# A minibinder for a Nitrospirillum sterol-binding protein

Target, a sterol-binding protein from Nitrospirillum (possibly one domain of it): MVSVEDFIESVVGKLKTAIAAKPAPAKSLKIKIKDVGVVLANAATVEAQEGAADTVITVSRSDFENLASGKLNPQMAYLQGKIKIEGDPAAALQWLPFIQGKVS

Starting binder, 91 residues: SKEEREYEVAKGAINVFKELYAKAKGIPSADDVDDEAVEEEDIEKFLEIFDEEFLEYLKEAYIKNEERFRKQRIIREKFLRAIERVLKRRR

Predicted structure:
């Protein structure tokens, strides 16, 4: 079982790699992964910290893992209530390919 | 099952839409939204966040689950027509 700290570091690393490969969405994102932690991302940085963001996605660890692996479609997850979005849904959903590593 | 997932997603689309609509209109709760007052244009704006492939999936979900949606007939019919308009504008 991967520790909470190792899991968060993996998410941060993957997002950093993704925004280095393709320009990040214009609106910032905060990902709240239940019982794990918070990731804050914008065009310049990705950090495991609380902070203000234009959009917020709240999700369980297992649902996040399924999203990241491609087992769970982001649009379906949103409509099933598996991800909760604060702020503009269109802006928040632009981050999903970055979480899935589908940028280059 | 595939059929249950389709039903849940189609039902979820209405719920998520109503939450956003109620917030935008200053209505206290999604449960207080008057389905007759909802314009298809409002639904179309919401649906623009989804790609074409997913809109086709959603359309099929509504068609296949028509009997289960009968008690929500008004809003379901508006959703089906709105999906068709969004798809038509993109083609």
């Amino acid at each position: 079982m991967v520790s909470v700290e190792d899991f968060i570091e993996s998410v941060v690393g993957k997002l950093k790699t993704a925004i280095a490969a393709k320009p990040a969405p214009a609106k910032s994102l905060k990902i709240k992964i239940k019982d794990v932690g918070v990731v804050l991302a914008n065009a310049a940085t990705v950090e495991a910290q609380e902070g203000a963001a234009d959009t917020v996605i709240t999700v369980s660890r297992s649902d996040f893992e399924n999203l990241a692996s491609g087992k769970l479609n982001p649009q379906m997850a949103y409509l099933q209530g598996k991800i909760k979005i604060e702020g503009d849904p269109a802006a928040a959903l632009q981050w999903l390919p970055f979480i899935q590593g589908k940028v280059s | 099952s595939k059929e249950e997932r389709e039903y849940e997603v189609a039902k979820g689309a209405i719920n998520v839409f109503k939450e956003l609509y109620a917030k935008a209109k200053g209505i206290p709760s999604a449960d207080d939204v008057d389905d007759e007052a909802v314009e298809e244009e409002d639904i179309e704006k919401f649906l623009e966040i989804f790609d074409e492939e997913f809109l086709e999936y959603l359309k099929e979900a509504y068609i296949k689950n028509e009997e289960r949606f009968r008690k929500q007939r008004i809003i379901r019919e508006k959703f089906l027509r709105a999906i068709e308009r969004v798809l038509k504008r993109r083609r």

The site is a largely helical patch of the target comprising Q75, M76, Y78, L79, Q80, P89, A90 and L93, with N73 in a loop. The binder faces it with three helices and the loop between helices 2 and 3.

All structures and binding changes here are computed predictions, not measurements. Each design is made from, and compared with, the best one so far, called the template.

## Helix 1 and the loop around position 50

The first design is A13R+F50Y. Binder A13, in helix 1, rests against target L79, and the loop residue F50 against target Q75, Y78 and L79. When the pair is introduced, predicted binding is greatly weakened. No reliable pose emerges. Both substitutions bring polar groups to a greasy surface, and either could be responsible.

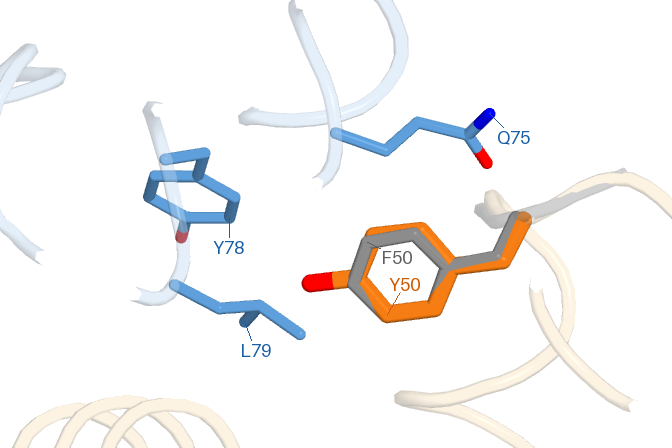
F50Y overlaid on the template's pose near target Q75, Y78 and L79, with the old side chain gray, the new one orange and target residues blue. The close-ups each come from a single predicted structure, whose polar contacts are dashed; the discussion ignores those that don't recur across predictions.

V9R+I49F changes V9 in helix 1, which touches target M76, L79 and Q80, and I49 in helix 2, which touches Y78, A90 and L93. The predicted binding verdict is much worse. The complex cannot be modelled with confidence. A charge among nonpolar contacts and an oversized ring are both plausible causes.

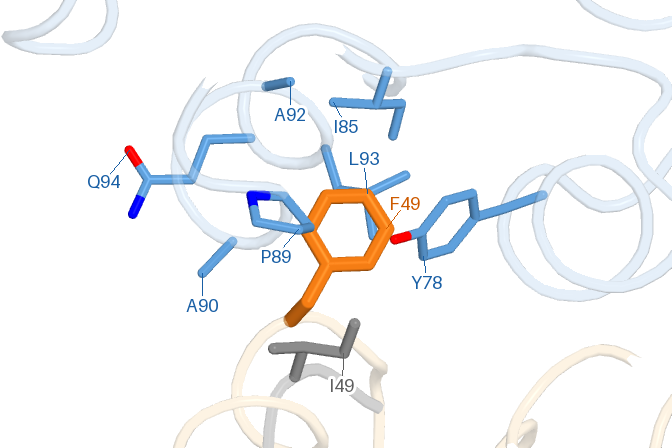
I49F overlaid on the template's pose near target Y78, P89, A90 and L93.

R5L+F50L replaces R5, which lies against target M76 from helix 1, along with the loop phenylalanine on Q75, Y78 and L79. This variant is predicted to bind more avidly than the starting binder and becomes the template. L5 only grazes M76 and Q80, and L50 keeps just Q75, but binder L58 now meets target L79. That new contact may help, although neither substitution can be credited separately.

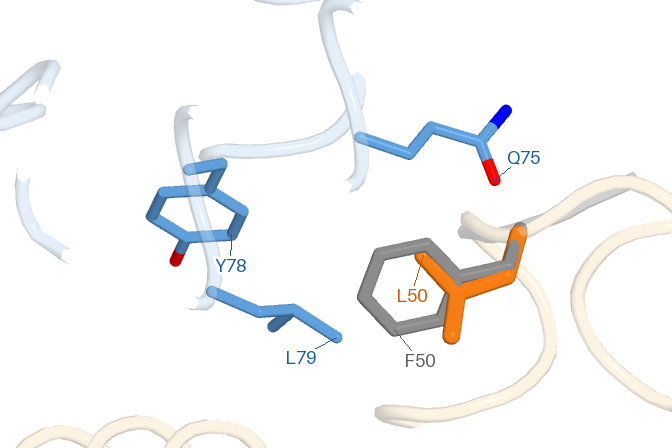
F50L beside target Q75, Y78 and L79.

E39A+L50F+D51S alters three loop residues. E39 has no lasting target contact, L50 touches target Q75, and D51 hydrogen-bonds to Q75 through the backbone. With these changes, the modelled interaction is reinforced, and all three are carried forward. The restored F50 again covers Q75, Y78 and L79, S51 keeps the backbone bond, and A39 stays off the target. The ring's broader coverage is a plausible contributor, but it is not isolated here.

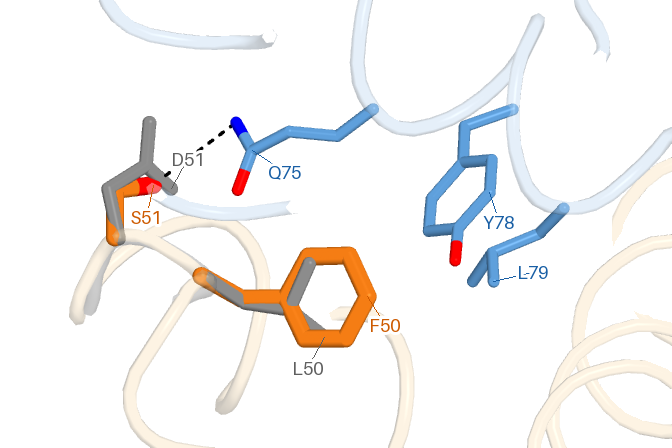
L50F and D51S beside target Q75, Y78 and L79.

F50Y alone adds a hydroxyl to the ring that sits on target Q75, Y78 and L79. When it is introduced, predicted binding falls sharply, and no dependable pose remains. The hydroxyl probably lacks room or a hydrogen-bond partner. It could also be enough to account for the earlier A13R+F50Y result.

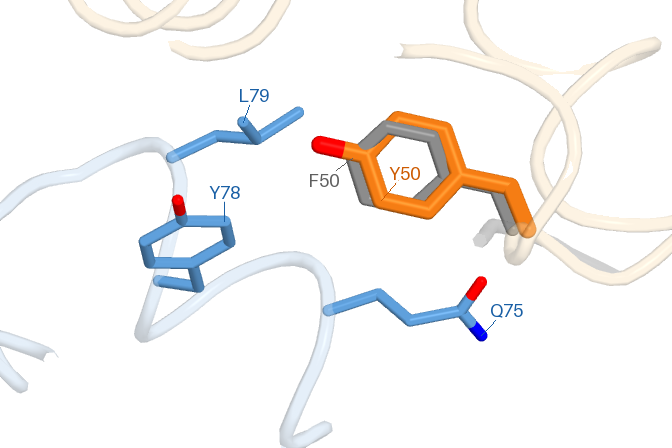
F50Y overlaid on the template's pose near target Q75, Y78 and L79.

## Helix 3 and the surface from L79 to P89

L58M changes the helix 3 leucine that contacts target L79. The verdict on predicted binding is far worse. M58 still reaches L79, but binder V9 loses its contact there. The longer, more flexible methionine may disturb the packing around L79, so matching hydrophobicity does not appear sufficient.

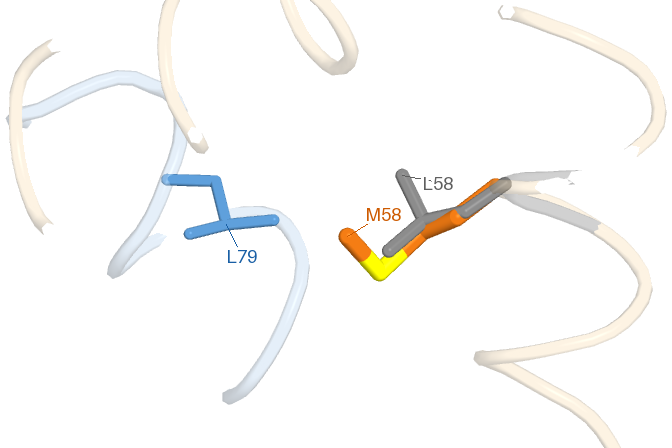
L58M beside target L79.

In L20Y+Y57I, the original residues make only glancing contacts: L20 in helix 1 with target Y78 and P89, and Y57 in helix 3 with M76. The variant is expected to bind much less avidly than the template. Y20 settles on P89, and binder V9 and I49 gain M76 and L93 respectively. However, I57 has no stable contact and L58 leaves L79. Those losses may outweigh the gains.

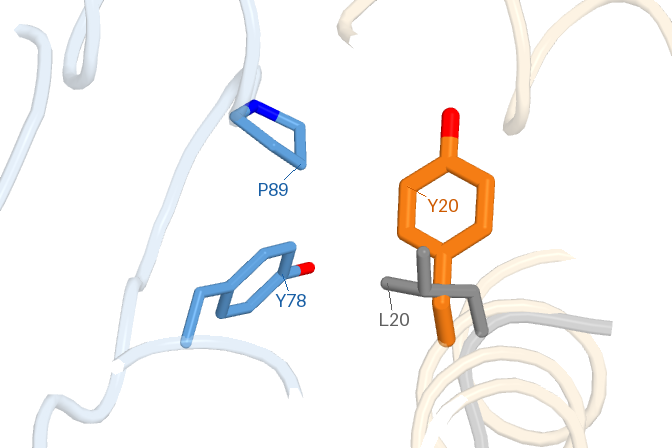
L20Y beside target Y78 and P89.

L20V+F50R+F54V combines changes at L20, which brushes target Y78 and P89, at F50, which covers Q75, Y78 and L79, and at F54 in helix 3, which covers Q75, M76 and L79. The predicted interaction is severely undermined, with no trustworthy pose. Arginine is a likely poor fit where even a hydroxyl is unwelcome, and the result says little about either valine.

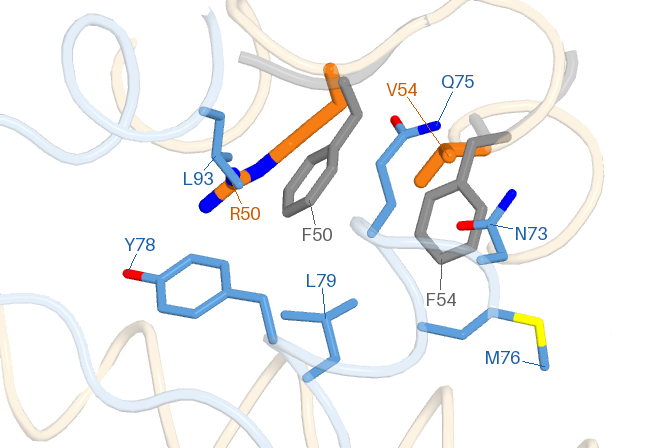
F54V and F50R overlaid on the template's pose near target Q75, M76, Y78 and L79.

## Binder side chains around target L79

F46Q+F54L removes two rings: F46 in helix 2, which just reaches target L79, and F54, which lies on Q75, M76 and L79. When both are replaced, modelled binding is much weaker and the binder's placement is uncertain. Polar glutamine may unsettle the binder's own packing, or leucine may have an unsuitable shape.

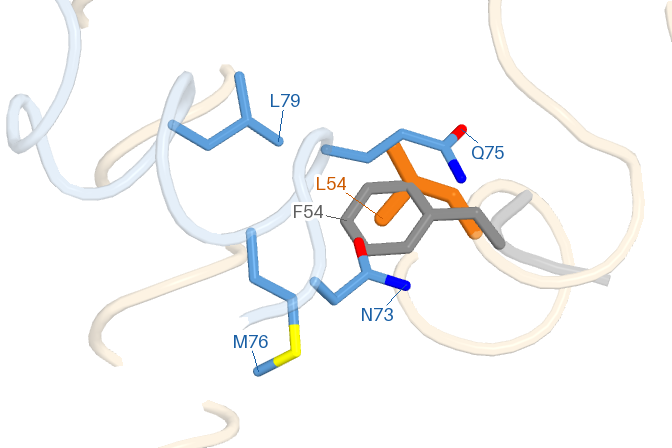
F54L overlaid on the template's pose near target Q75, M76 and L79.

F46Y+F54Y+Y57L adds hydroxyls to those same rings, one at the edge of target L79 and one on Q75, M76 and L79, and replaces the tyrosine that skims M76. The computed binding verdict is much worse. No credible pose is found. Burying unpaired hydroxyls could be costly, though the three effects cannot be separated.

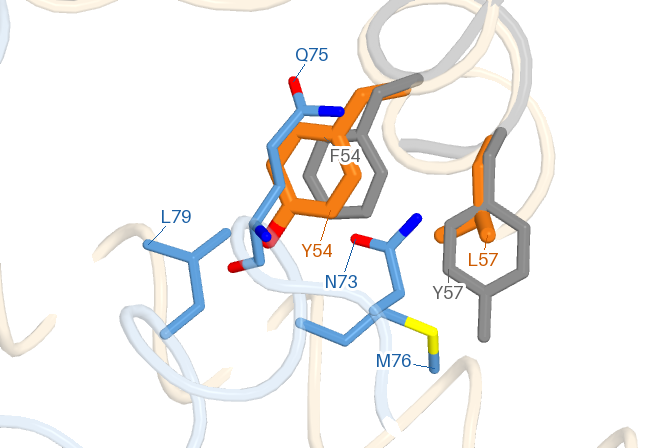
F54Y and Y57L overlaid on the template's pose near target Q75, M76 and L79.

V16F+L20G+F50G involves V16 in helix 1, which contacts target Y78 and L79, L20, which brushes Y78 and P89, and F50, on Q75, Y78 and L79. The variant is predicted to bind far less avidly than the template. It has no well-defined pose. The glycines remove nonpolar surface and may loosen the backbone, while F16 may crowd the site.

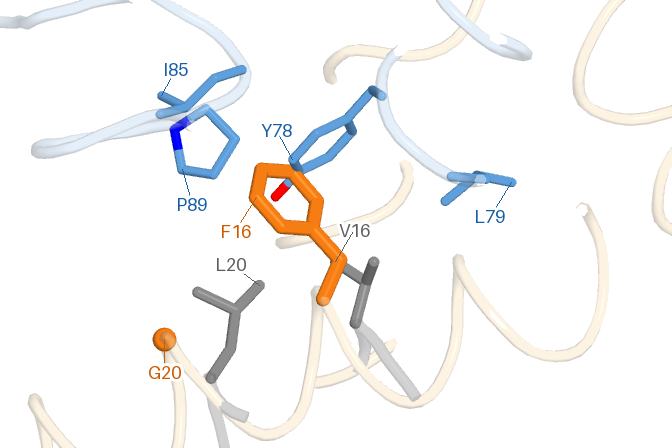
V16F and L20G overlaid on the template's pose near target Y78, L79 and P89.

L58E puts an acidic side chain in place of the leucine touching target L79. Due to this substitution, the predicted interaction is badly undermined, and the pose becomes unreliable. A carboxylate against leucine would probably give up water without gaining a partner. Together with L58M, this suggests that both shape and nonpolar character matter here.

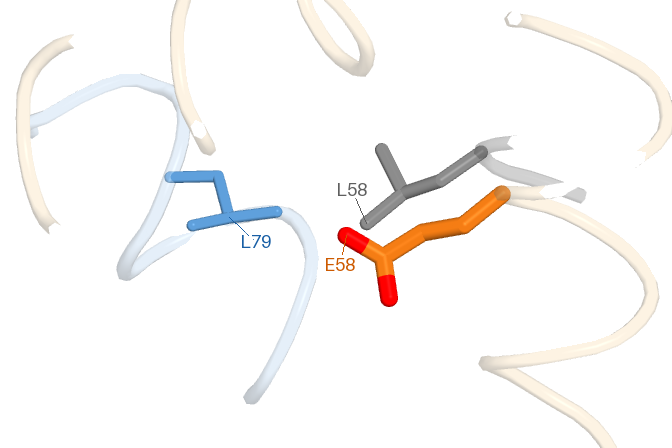
L58E beside target L79.

## Contacts around target M76 and A90

L5E+I49F changes L5, which in this template contacts target M76, and I49, which contacts Y78 and A90. When the pair is introduced, predicted binding is greatly weakened. E5 still touches M76 and binder V9 gains it, while F49 lies on P89 and A90 without Y78. A charge beside methionine or the bulkier ring could be the cause, and the contacts do not settle which.

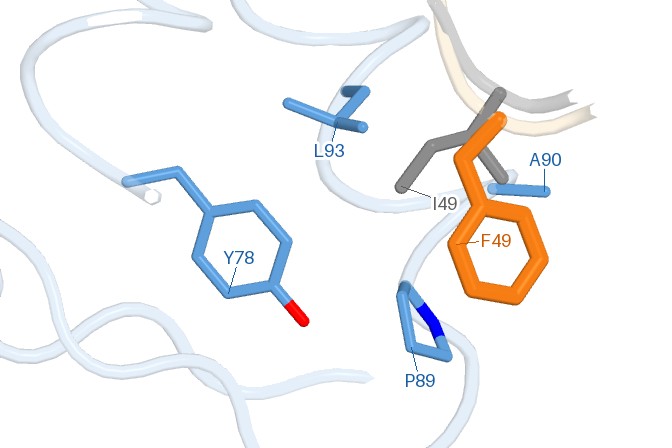
I49F beside target Y78, P89, A90 and L93.

F54V alone shrinks the helix 3 residue spanning target Q75, M76 and L79. The predicted binding verdict is an improvement, and this design becomes the template. V54 touches only M76. Binder V9 gains M76 and I49 gains a backbone hydrogen bond to Q75, while the binder–target pairs L5–M76, V16–L79 and I49–Y78 are lost. A compact side chain may let the binder reseat more favorably. The earlier loss with L20V+F50R+F54V therefore probably comes from the other substitutions.

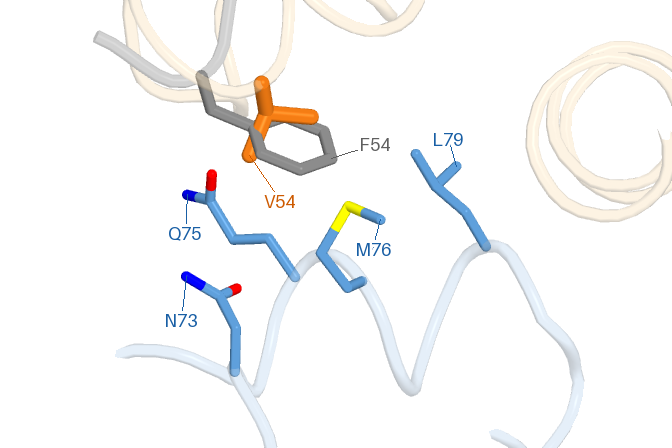
F54V beside target N73, Q75, M76 and L79.

A13I+L58I places β-branched side chains at A13, now only lightly touching target L79, and at L58, which rests on it. The variant is expected to bind much less avidly than the template. Its pose is unresolved. Extra bulk at 13 or shifted branching at 58 could spoil the fit around L79.

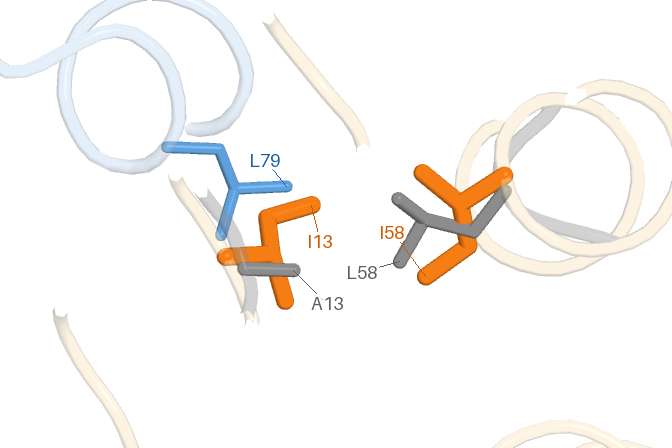
A13I and L58I overlaid on the template's pose near target L79.

F50Y+V54N adds polarity at F50, on target Q75, Y78 and L79, and at V54, on M76. Due to the pair, the modelled interaction is severely undermined, leaving no reliable pose. F50Y does this alone in the previous template, so the effect of asparagine remains unknown.

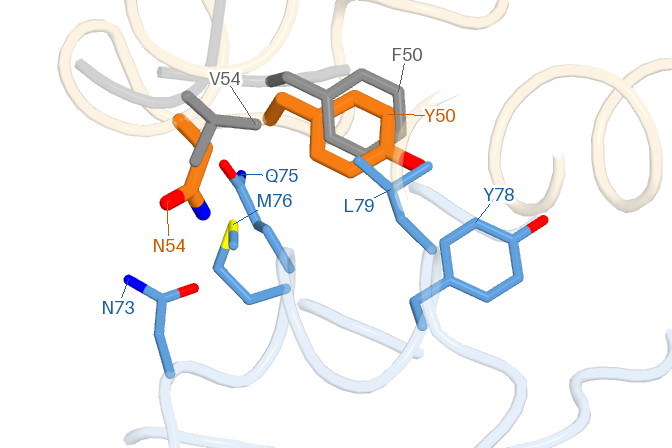
F50Y and V54N overlaid on the template's pose near target Q75, M76, Y78 and L79.

## Helix 2 and the interface rim

F46I+Y57V exchanges two aromatics for smaller nonpolar residues. F46 grazes target Y78 and L79, and Y57 leans on M76. When both are introduced, predicted binding is essentially unchanged, and the template is kept. I46 makes no persistent contact and V57 only brushes M76, so neither ring seems essential in this background.

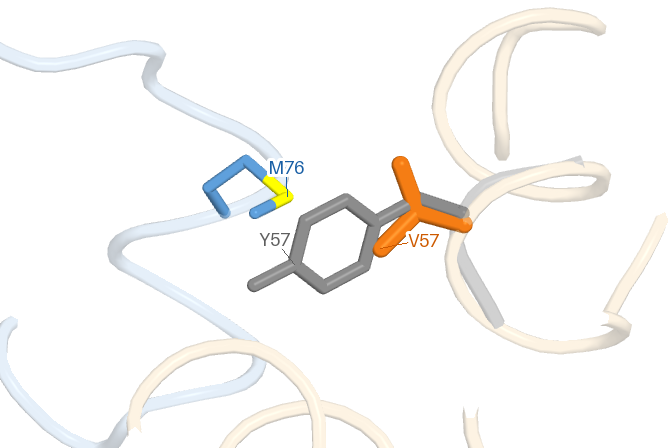
Y57V beside target M76.

F46I+I49H again replaces the ring at the edge of target Y78 and L79, along with I49, which touches P89 and hydrogen-bonds to Q75 through the backbone. The predicted binding verdict is far worse. No convincing pose results. Because F46I is tolerated alongside Y57V, suspicion falls on histidine, whose polar ring may fit poorly where isoleucine sits.

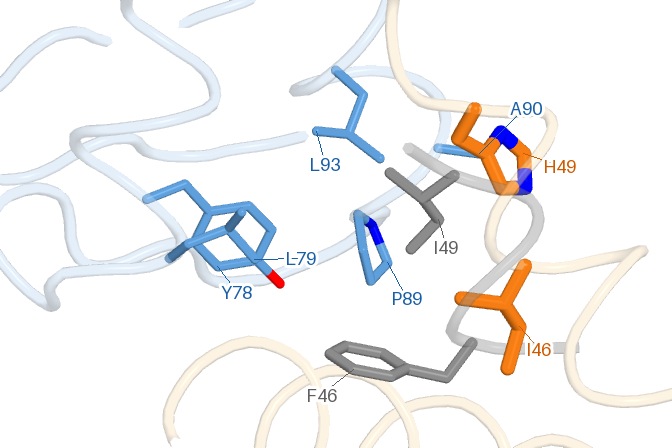
I49H and F46I overlaid on the template's pose near target Y78, L79 and P89.

## The resulting binder

The best design overall carries R5L+E39A+D51S+F54V, with F50 back as it began. It has a confidently modelled interface and is predicted to bind far better than the starting binder.

Final sequence: SKEELEYEVAKGAINVFKELYAKAKGIPSADDVDDEAVAEEDIEKFLEIFSEEVLEYLKEAYIKNEERFRKQRIIREKFLRAIERVLKRRR

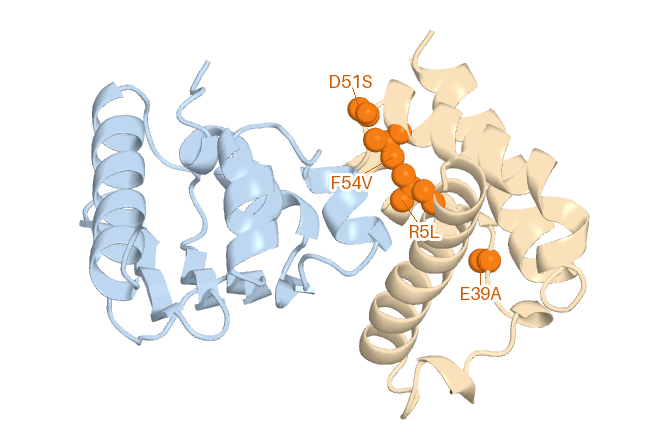
The whole final complex, with the target pale blue, the binder pale orange and side chains that differ from the start shown as orange spheres.

## What the target wants

The predictions favor a closely fitted nonpolar surface over target M76, Y78 and L79. Binder F50 spans Q75, Y78 and L79, V9 spans M76, L79 and Q80, and L58 adds to the cover of L79. Phenylalanine suits position 50, though leucine appears in one improved design. Leucine is preferred at 58, and valine is preferred to phenylalanine at 54, against M76.

Around these, V16 meets Y78, L20 and I49 meet P89, L5 meets Q80, and Y57 meets M76. Target Q75 provides the polar anchor, through backbone hydrogen bonds with I49 and S51. Positions 46 and 57 appear to accept smaller nonpolar side chains.

The clearest substitutions to avoid are F50Y, L58M and L58E, each strongly unfavorable alone in the predictions. Arginine at 9, extra bulk at 13 or 16, and rings at 49 are also suspect, although they appear only in combinations.